# Tuning a minibinder against medium-chain acyl-CoA ligase

The target is medium-chain acyl-CoA ligase: MSIYFTSGSTGAPKMTEHSHSSHGIGLGVNGKYWLDLTPLDIMWNTSDTGWGKSAWSSVFAPWIQGACVFVHSMPRFEPQPVLETLSRFPVTTFCSPPTAYRMLVCHDLSSYKFHSLKHCLSAGEPMNPEVMEQWKKETGLDIHEGYGQTETVLVCGTFKGMKIKPGSMGKPSPAYDTQIIDEDGNILPSGKEGDIAIRIEPTRPFCLFTQYVDDPEKTASTIRGSFYITGDRGIRDEEGYFWFVGRADDVINSAGYRIGPFEVESALIEHPSVVEAAVISSPDPVRGEVVKAFVVLAPDYLSHNPETLIKELQDHVKKVTAPYKYPRKVEFVPHLPKTISGKIKRNELRKQEWGKF

The starting minibinder is: SEEEILKELFKNGDYDEVMKRIEKIKDPEELLRILEAFLKFYRENKDDPEFAEELQFVLIFVYGMFKKNLRESPDPNRVVFIRPPPH

Folding the sequences together gives this model.
Amino acid sequence: MSIYFTSGSTGAPKMTEHSHSSHGIGLGVNGKYWLDLTPLDIMWNTSDTGWGKSAWSSVFAPWIQGACVFVHSMPRFEPQPVLETLSRFPVTTFCSPPTAYRMLVCHDLSSYKFHSLKHCLSAGEPMNPEVMEQWKKETGLDIHEGYGQTETVLVCGTFKGMKIKPGSMGKPSPAYDTQIIDEDGNILPSGKEGDIAIRIEPTRPFCLFTQYVDDPEKTASTIRGSFYITGDRGIRDEEGYFWFVGRADDVINSAGYRIGPFEVESALIEHPSVVEAAVISSPDPVRGEVVKAFVVLAPDYLSHNPETLIKELQDHVKKVTAPYKYPRKVEFVPHLPKTISGKIKRNELRKQEWGKF
Amino acid sequence: SEEEILKELFKNGDYDEVMKRIEKIKDPEELLRILEAFLKFYRENKDDPEFAEELQFVLIFVYGMFKKNLRESPDPNRVVFIRPPPH
Repeated sequence: MSIYFTSGSTGAPKMTEHSHSSHGIGLGVNGKYWLDLTPLDIMWNTSDTGWGKSAWSSVFAPWIQGACVFVHSMPRFEPQPVLETLSRFPVTTFCSPPTAYRMLVCHDLSSYKFHSLKHCLSAGEPMNPEVMEQWKKETGLDIHEGYGQTETVLVCGTFKGMKIKPGSMGKPSPAYDTQIIDEDGNILPSGKEGDIAIRIEPTRPFCLFTQYVDDPEKTASTIRGSFYITGDRGIRDEEGYFWFVGRADDVINSAGYRIGPFEVESALIEHPSVVEAAVISSPDPVRGEVVKAFVVLAPDYLSHNPETLIKELQDHVKKVTAPYKYPRKVEFVPHLPKTISGKIKRNELRKQEWGKF
Repeated sequence: SEEEILKELFKNGDYDEVMKRIEKIKDPEELLRILEAFLKFYRENKDDPEFAEELQFVLIFVYGMFKKNLRESPDPNRVVFIRPPPH
């Protein structure tokens, strides 16, 4: 029985419990099927902190396949140094979060040649389809998504030889029987939104964590019938591809509608004024909740009339999604709160928003 | 050498002393040499699950210390290639 640690302010780790075999098998599947690594490959993961889950997936997954790990001492993500690094060094395999790819595609990629790069990956958040399409247009390379958690390792991904569907997190890992289920634990048919879940009966998958150390209530809350519940909502399509809707806590319940923040964010990012967007629920006395967007504007739009620009963004979201999904509240911000790896801290934004009320 | 001292401490089961010594090392080049030595050691022993598990924890700790000290170095654009030694 093994307990894995993550870094903290003192280097002291936070704890999830894995069996000996769960960790080794999960890393082998990750390195072989998703990262597509061979001993000839040189892997760079810009999200690598050197600790916890980051170190396991960034170091051991490549090393199990005999691949080289590329390390850059860069203290924070900056697009131009990253593009220069991919151009100068023989990195074959590049992994970065979706927000990093968004920043990269905002630069003129035509001045860079990525001579050795052949495999691009993203995880941690869902990839916006427009970012993936722009990257493909400018580099000729697909971005392979991976969906997983510390508790599960890789659950879904776009593996070698699979058709890439922009906006999909791919198909289930071979390690898991992954399904979309309803509140009663019944498997939903294709096209129906539900909870993304992993079958644990009659046999619990080897890669799945055993428990949260010293938290039996949290451990028990992750089980619904024969399934482990990831805490994320999704849809399976007719070809077996999984589509992320949002975390269960991030799903917005507005006037009886369930609205996934990812679709709204993706629509906002299509507009040329939007560099980044984060979508959360905001309290509303009539609807219970409404959609609120925090938007980082492109520099050329900072002098524009805010009221006019908000209406343009709202109208755009209505047009490309549905009339009930548009952000009724829009706030322009200079930046969004992010983790060291570049993930937007939506929970922090939501706590701050609801704390106003 | 420090890598030879650490290997002997590890073989003797003195894991706490191994971690203490690694924590004191600030030179990224020395940490890299230790990392490579323990990676070879891991590959040679991966079929012994308890021994390999303890080696994995040492490897991750050395790597974490290496990343920390590399980021704190004066050259923020330094690059390193870390390849497992051949079999």

All structures and binding effects described here are computed, and would need experiments to confirm them.

## The loops flanking the binder's strand

In trial 1, the binder carrying R83P is predicted to underperform the starting design. R83 sits just after the binder's strand and rests against the target's C68, whereas proline only grazes target C68 and W63. Binder G64 and R71 gain hydrogen bonds to the target's backbone, but these may not make up for looser packing and a stiffer loop. The starting sequence remains the working design, the one each new mutation is built on.

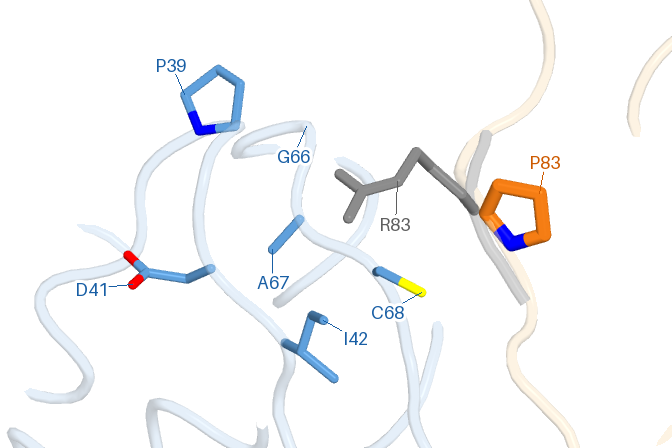
R83P, with the old side chain in gray, the new one in orange, and target residues including P39, G66 and C68 in blue. These views use one predicted model apiece and draw its polar contacts as dashes; some don't hold up in repeat predictions, and the text doesn't count them.

In trial 2, P76I keeps predicted binding steady. In the loop before the strand, the backbone of P76 hydrogen-bonds to target S73. Isoleucine gives up that bond and leans on target P75, apparently an even trade. The mutation is not kept.

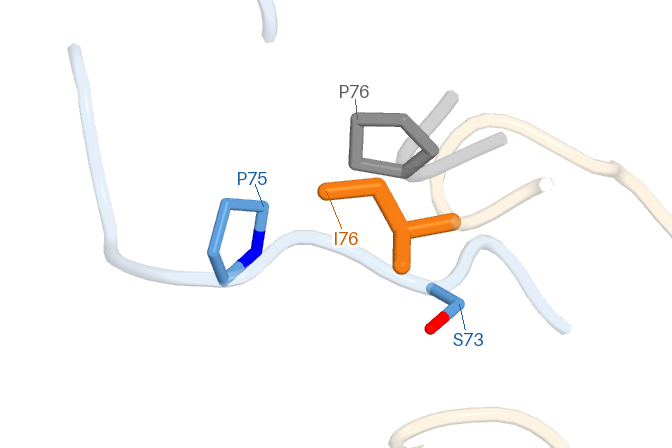
P76I beside target S73 and P75.

## The helices and the tail

With E53D, the binder in trial 3 is expected to grip the target about the same. E53, on the binder's fourth helix, touches target H20 and hydrogen-bonds to it. The shorter aspartate keeps the contact without the bond, suggesting that the bond adds little. E53 stays.

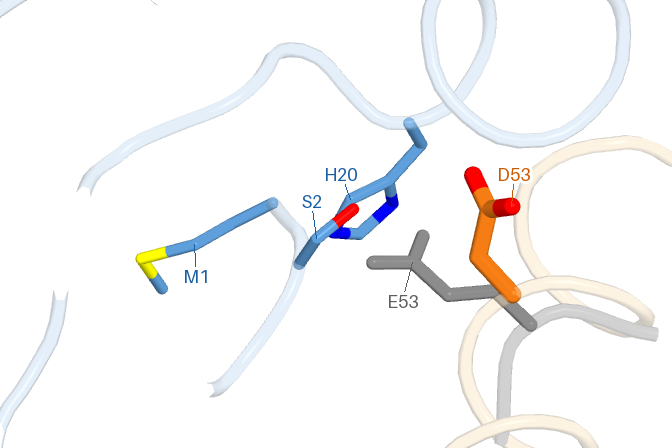
E53D near target M1, S2 and H20.

Against the working design, trial 4's pairing of L35M and R83I ranks far lower for predicted binding. Beforehand, L35 on the binder's third helix lies against target W63, and R83 against target C68. The variant cannot be placed on the target with confidence, so there are no new contacts to interpret and neither mutation can be singled out. Both are dropped.

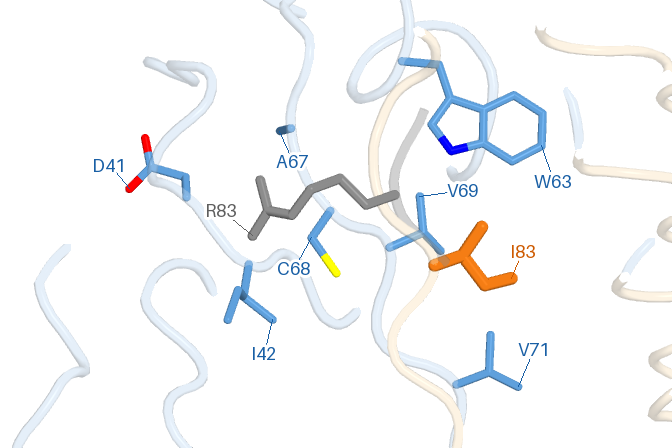
R83I, with the variant laid onto the earlier design's pose, near target I42, W63 and C68.

In trial 5, the binder carrying E53M and P84M outperforms the working design in modelled binding. M53 still touches target H20, without glutamate's hydrogen bond. In the tail, M84 keeps proline's contact with target W63 but loses the one with G66, while binder Y63 picks up target V71. Flexible, nonpolar methionine may fit well against histidine and tryptophan rings, though the trial cannot show which mutation helps. Both join the working design.

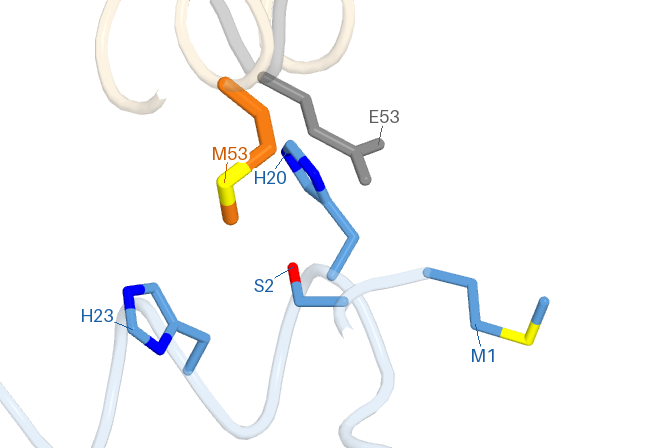
E53M with target S2, H20 and H23.

In trial 6, L39F and R83Q leave predicted binding level. On the third helix, phenylalanine meets target W63 as leucine does. R83 in the working design now hydrogen-bonds to the backbone of target P39 as well as touching C68. Glutamine does both and adds a bond to the backbone of target G66, and binder F66 reaches target V71. The extra contacts bring no clear benefit, and neither mutation is kept.

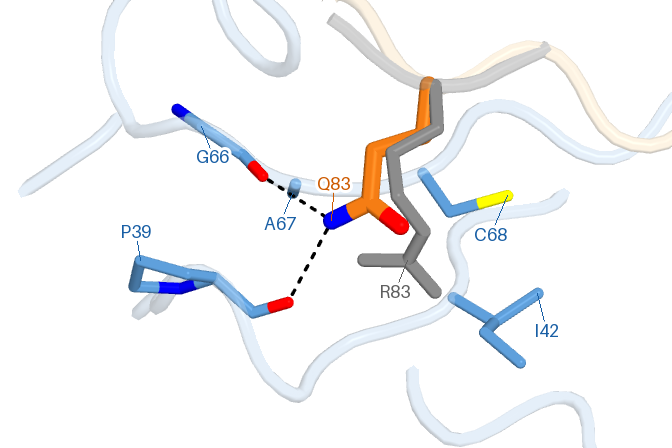
R83Q alongside target P39, G66 and C68.

With L59T, the binder in trial 7 is predicted to grip the target better. Both leucine and threonine at this fourth-helix position sit against target F60, so the contacts do not explain the gain. One possibility is that a smaller, more polar side chain is easier to accommodate beside the ring. T59 is carried forward.

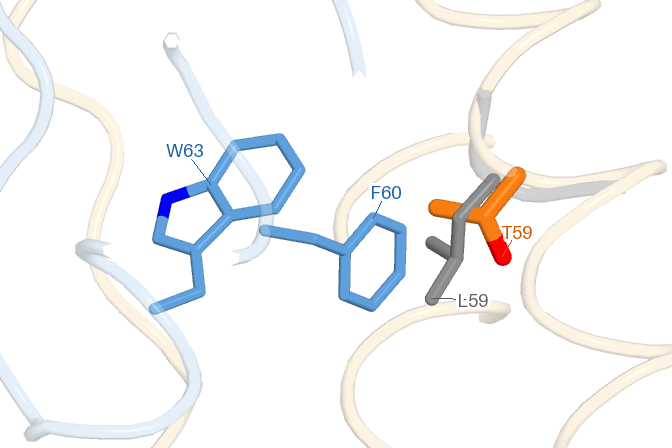
L59T next to target F60 and W63.

## The strand and the middle of the fourth helix

Compared with the working design, the T59V and I82Q variant of trial 8 ranks far lower for computed binding. Valine keeps threonine's contact with target F60. On the strand, glutamine retains isoleucine's contact with target W63 and its backbone hydrogen bonds to W63 and V69. Binder F66 and F81 even gain contacts.

The cause may lie in chemistry, since glutamine puts a polar amide where a hydrocarbon meets tryptophan. Losing threonine's hydroxyl could also matter, and the two effects are not separated. Both mutations are discarded.

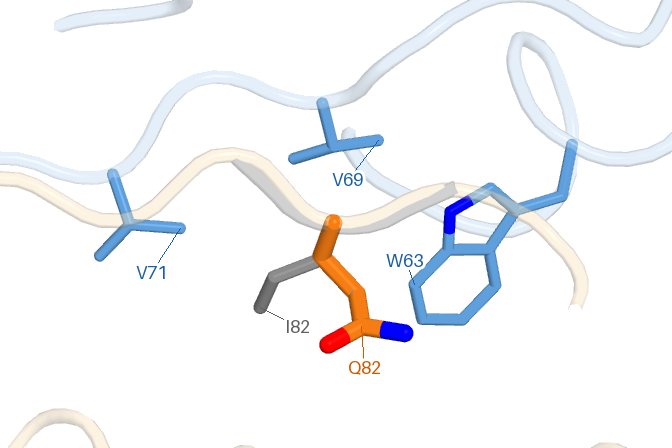
I82Q among target W63, V69 and V71.

In trial 9, G64F makes little difference to predicted binding. Glycine, on the fourth helix, only brushes target G50 and W51, while phenylalanine settles against both. Binder F66 also gains target V71, but binder Y63 stops packing against target D48 and G50. The gains and losses seem to cancel, and G64 stays.

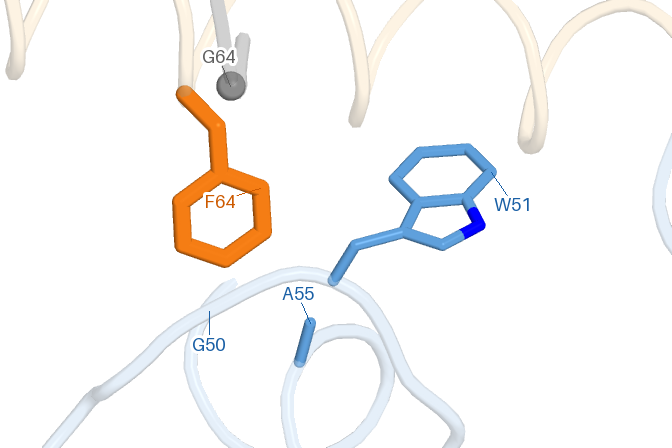
G64F facing target G50, W51 and A55.

With F81Y, the modelled grip in trial 10 is about the same. Either ring on the strand nestles against target I42, C68, F70 and P90, so this largely nonpolar patch appears to tolerate the added hydroxyl. Elsewhere, binder Q56 loses touch with target W56. The working design keeps F81.

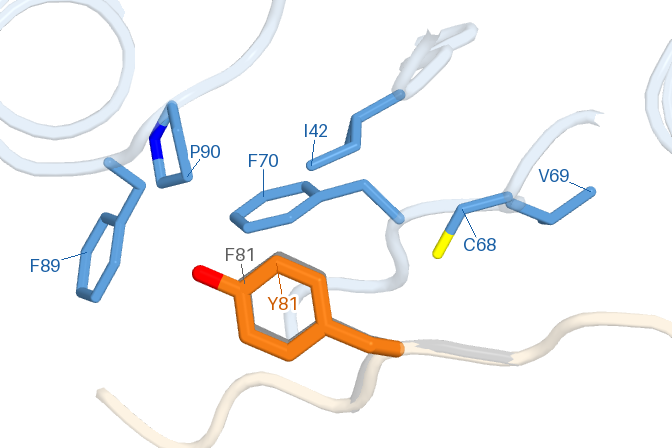
F81Y with target I42, C68, F70 and P90.

Set against the working design, trial 11's I82R variant ranks far lower for predicted binding. Isoleucine lies against target W63 while its backbone pairs with target V69. With arginine, no reliable binding pose emerges, so its contacts are unknown. A long, charged side chain probably suits this hydrophobic spot poorly, which would also fit the loss in the variant containing polar Q82. I82 is retained.

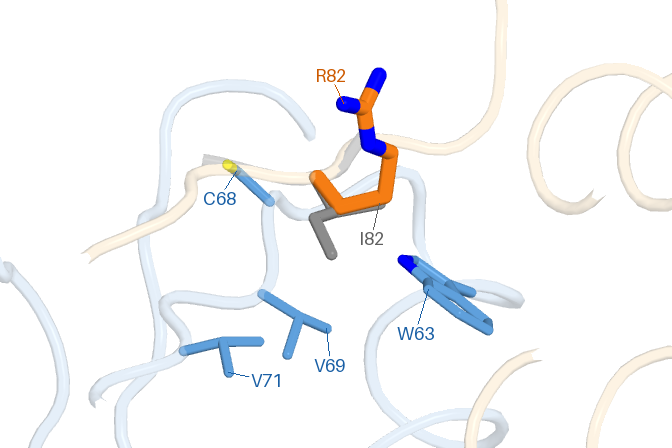
I82R with target W63, V69 and V71.

In trial 12, the binder carrying R71N and F81Y is predicted to match the working design. Late in the fourth helix, asparagine keeps arginine's contact with target P75 and adds a hydrogen bond to the backbone of target M74. Y81 occupies the same patch as F81. Hydrogen bonds from the binder's backbone to target H72 and S73 rearrange, with no evident net benefit. Neither mutation is adopted.

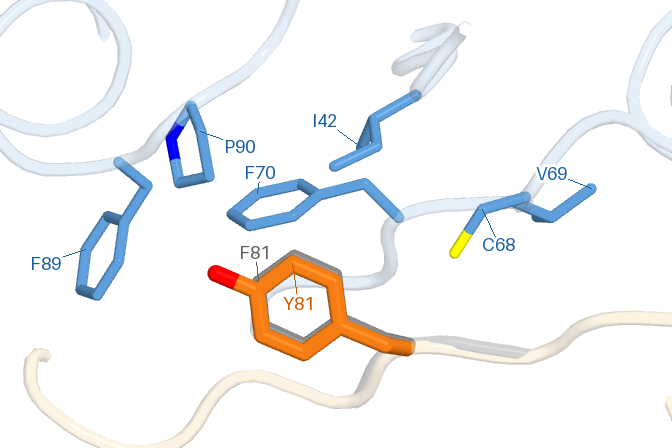
F81Y, made together with R71N, near target I42, C68, F70 and P90.

## Around the target's D48 and S73 loops, and the binder's tail

In trial 13, G64F and R78E together lower predicted binding. F64 turns glycine's faint contacts into packing against target G50, W51 and A55, and binder Y63 again loses its packing with target D48 and G50. In the loop before the strand, E78 preserves arginine's backbone hydrogen bonds to target S73.

Because G64F alone is neutral, suspicion falls on R78E or on the combination. The charge reversal may be unfavorable, though the contacts at position 78 show no cause. Both mutations are dropped.

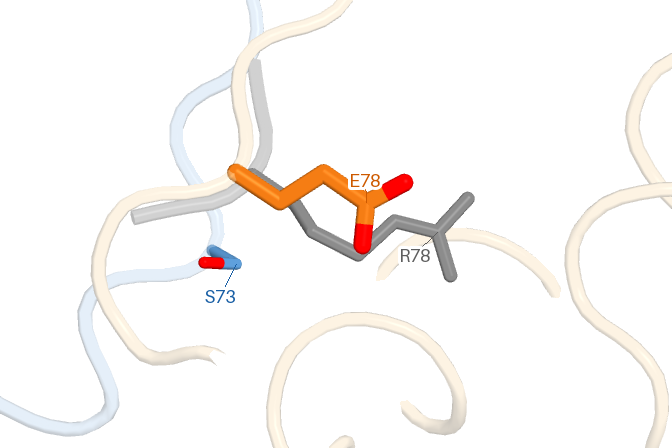
R78E beside target S73.

With Y63F and G64F, the binder in trial 14 is expected to hold the target about as well as before. Y63 hydrogen-bonds to target D48 and touches D48, G50, V59 and V71. Without the hydroxyl, the ring instead lies among the target's hydrophobic V59, W63, V69 and V71. F64 again covers target G50 and W51, while binder K67 loses its salt bridge and hydrogen bond to D48. Nonpolar packing plausibly offsets the lost polar bonds, and the working design is unchanged.

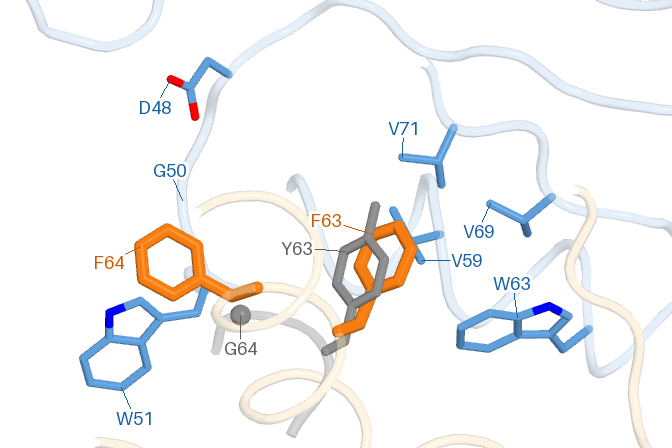
Y63F and G64F with target D48, G50, W51, V59, W63, V69 and V71.

In trial 15, the R83P variant ranks level with the working design for computed binding. Proline cannot make arginine's hydrogen bond to target P39, but it stays against target C68. Binder F81 and M84 gain contacts with target F89 and G66, respectively, and binder R71 bonds to the backbone of target T49.

The same mutation does worse in the starting design, where it creates a run of four prolines. Having methionine at position 84 may give the tail room to adjust, although the two backgrounds differ elsewhere too. R83 stays.

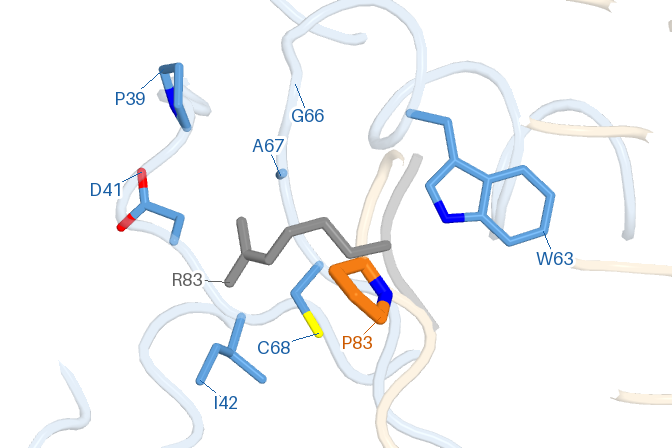
R83P near target P39, W63, G66 and C68.

In trial 16, the binder carrying Y63F alone matches the working design in predicted binding. The ring again exchanges its hydrogen bond to target D48, and its contacts with D48 and G50, for packing against target W63 and V69. Binder F66 gains target V71, while binder I60 loses target A55. The exchange appears to be even without any help from F64, and Y63 is kept.

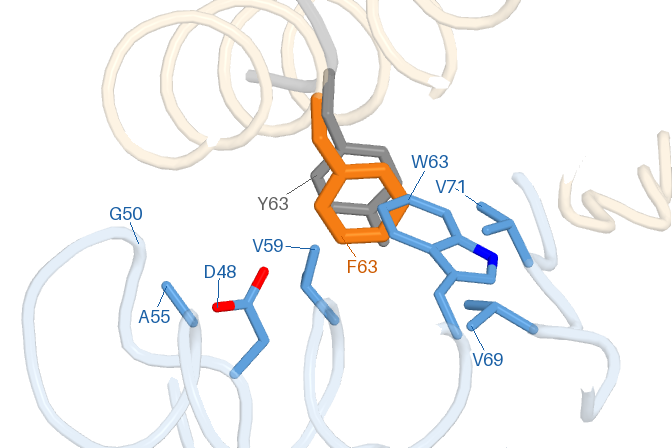
Y63F among target D48, V59, W63, V69 and V71.

## The interface as a whole

The best design is the one from trial 7, which carries E53M, L59T and P84M. It ranks far above the start for predicted binding, and its interface is modelled with confidence.

Its sequence is: SEEEILKELFKNGDYDEVMKRIEKIKDPEELLRILEAFLKFYRENKDDPEFAMELQFVTIFVYGMFKKNLRESPDPNRVVFIRMPPH

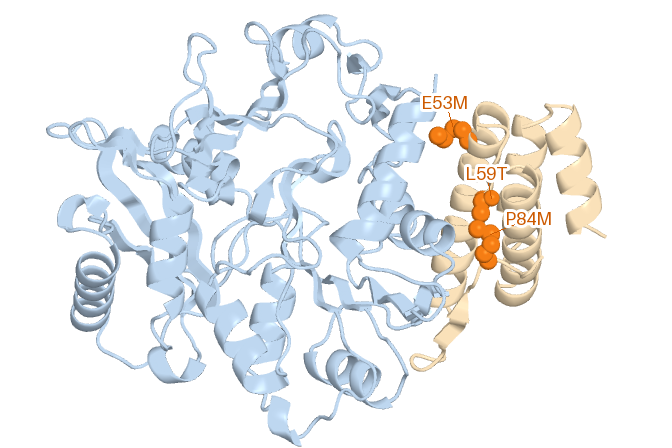
The final complex, with the target in pale blue, the binder in pale orange, and the side chains changed by E53M, L59T and P84M as orange spheres.

The predictions favor a binder that covers the target's aromatic residues and pairs a short strand with its backbone. Binder L35, L39, I82 and M84 gather around target W63, while binder Q56 and I60 cover target W56 and F60. The backbones of binder R78, V80 and I82 bond to target S73, V71 and V69, respectively. On the strand, isoleucine is favored at 82, and either phenylalanine or tyrosine serves at 81.

On the fourth helix, the predictions prefer threonine to leucine at 59, and favor methionine at 53 together with methionine at 84 in the tail. Position 63 works with either aromatic ring tried, as tyrosine joining binder K67 at target D48 or as phenylalanine on the hydrophobic surface nearby. Extra bulk at 64 brings no predicted gain.

Above all, the predictions argue against arginine at 82, and probably against polar side chains there more generally. They also disfavor L35M with R83I, R78E with G64F, and proline at 83 in the starting design's proline-rich tail.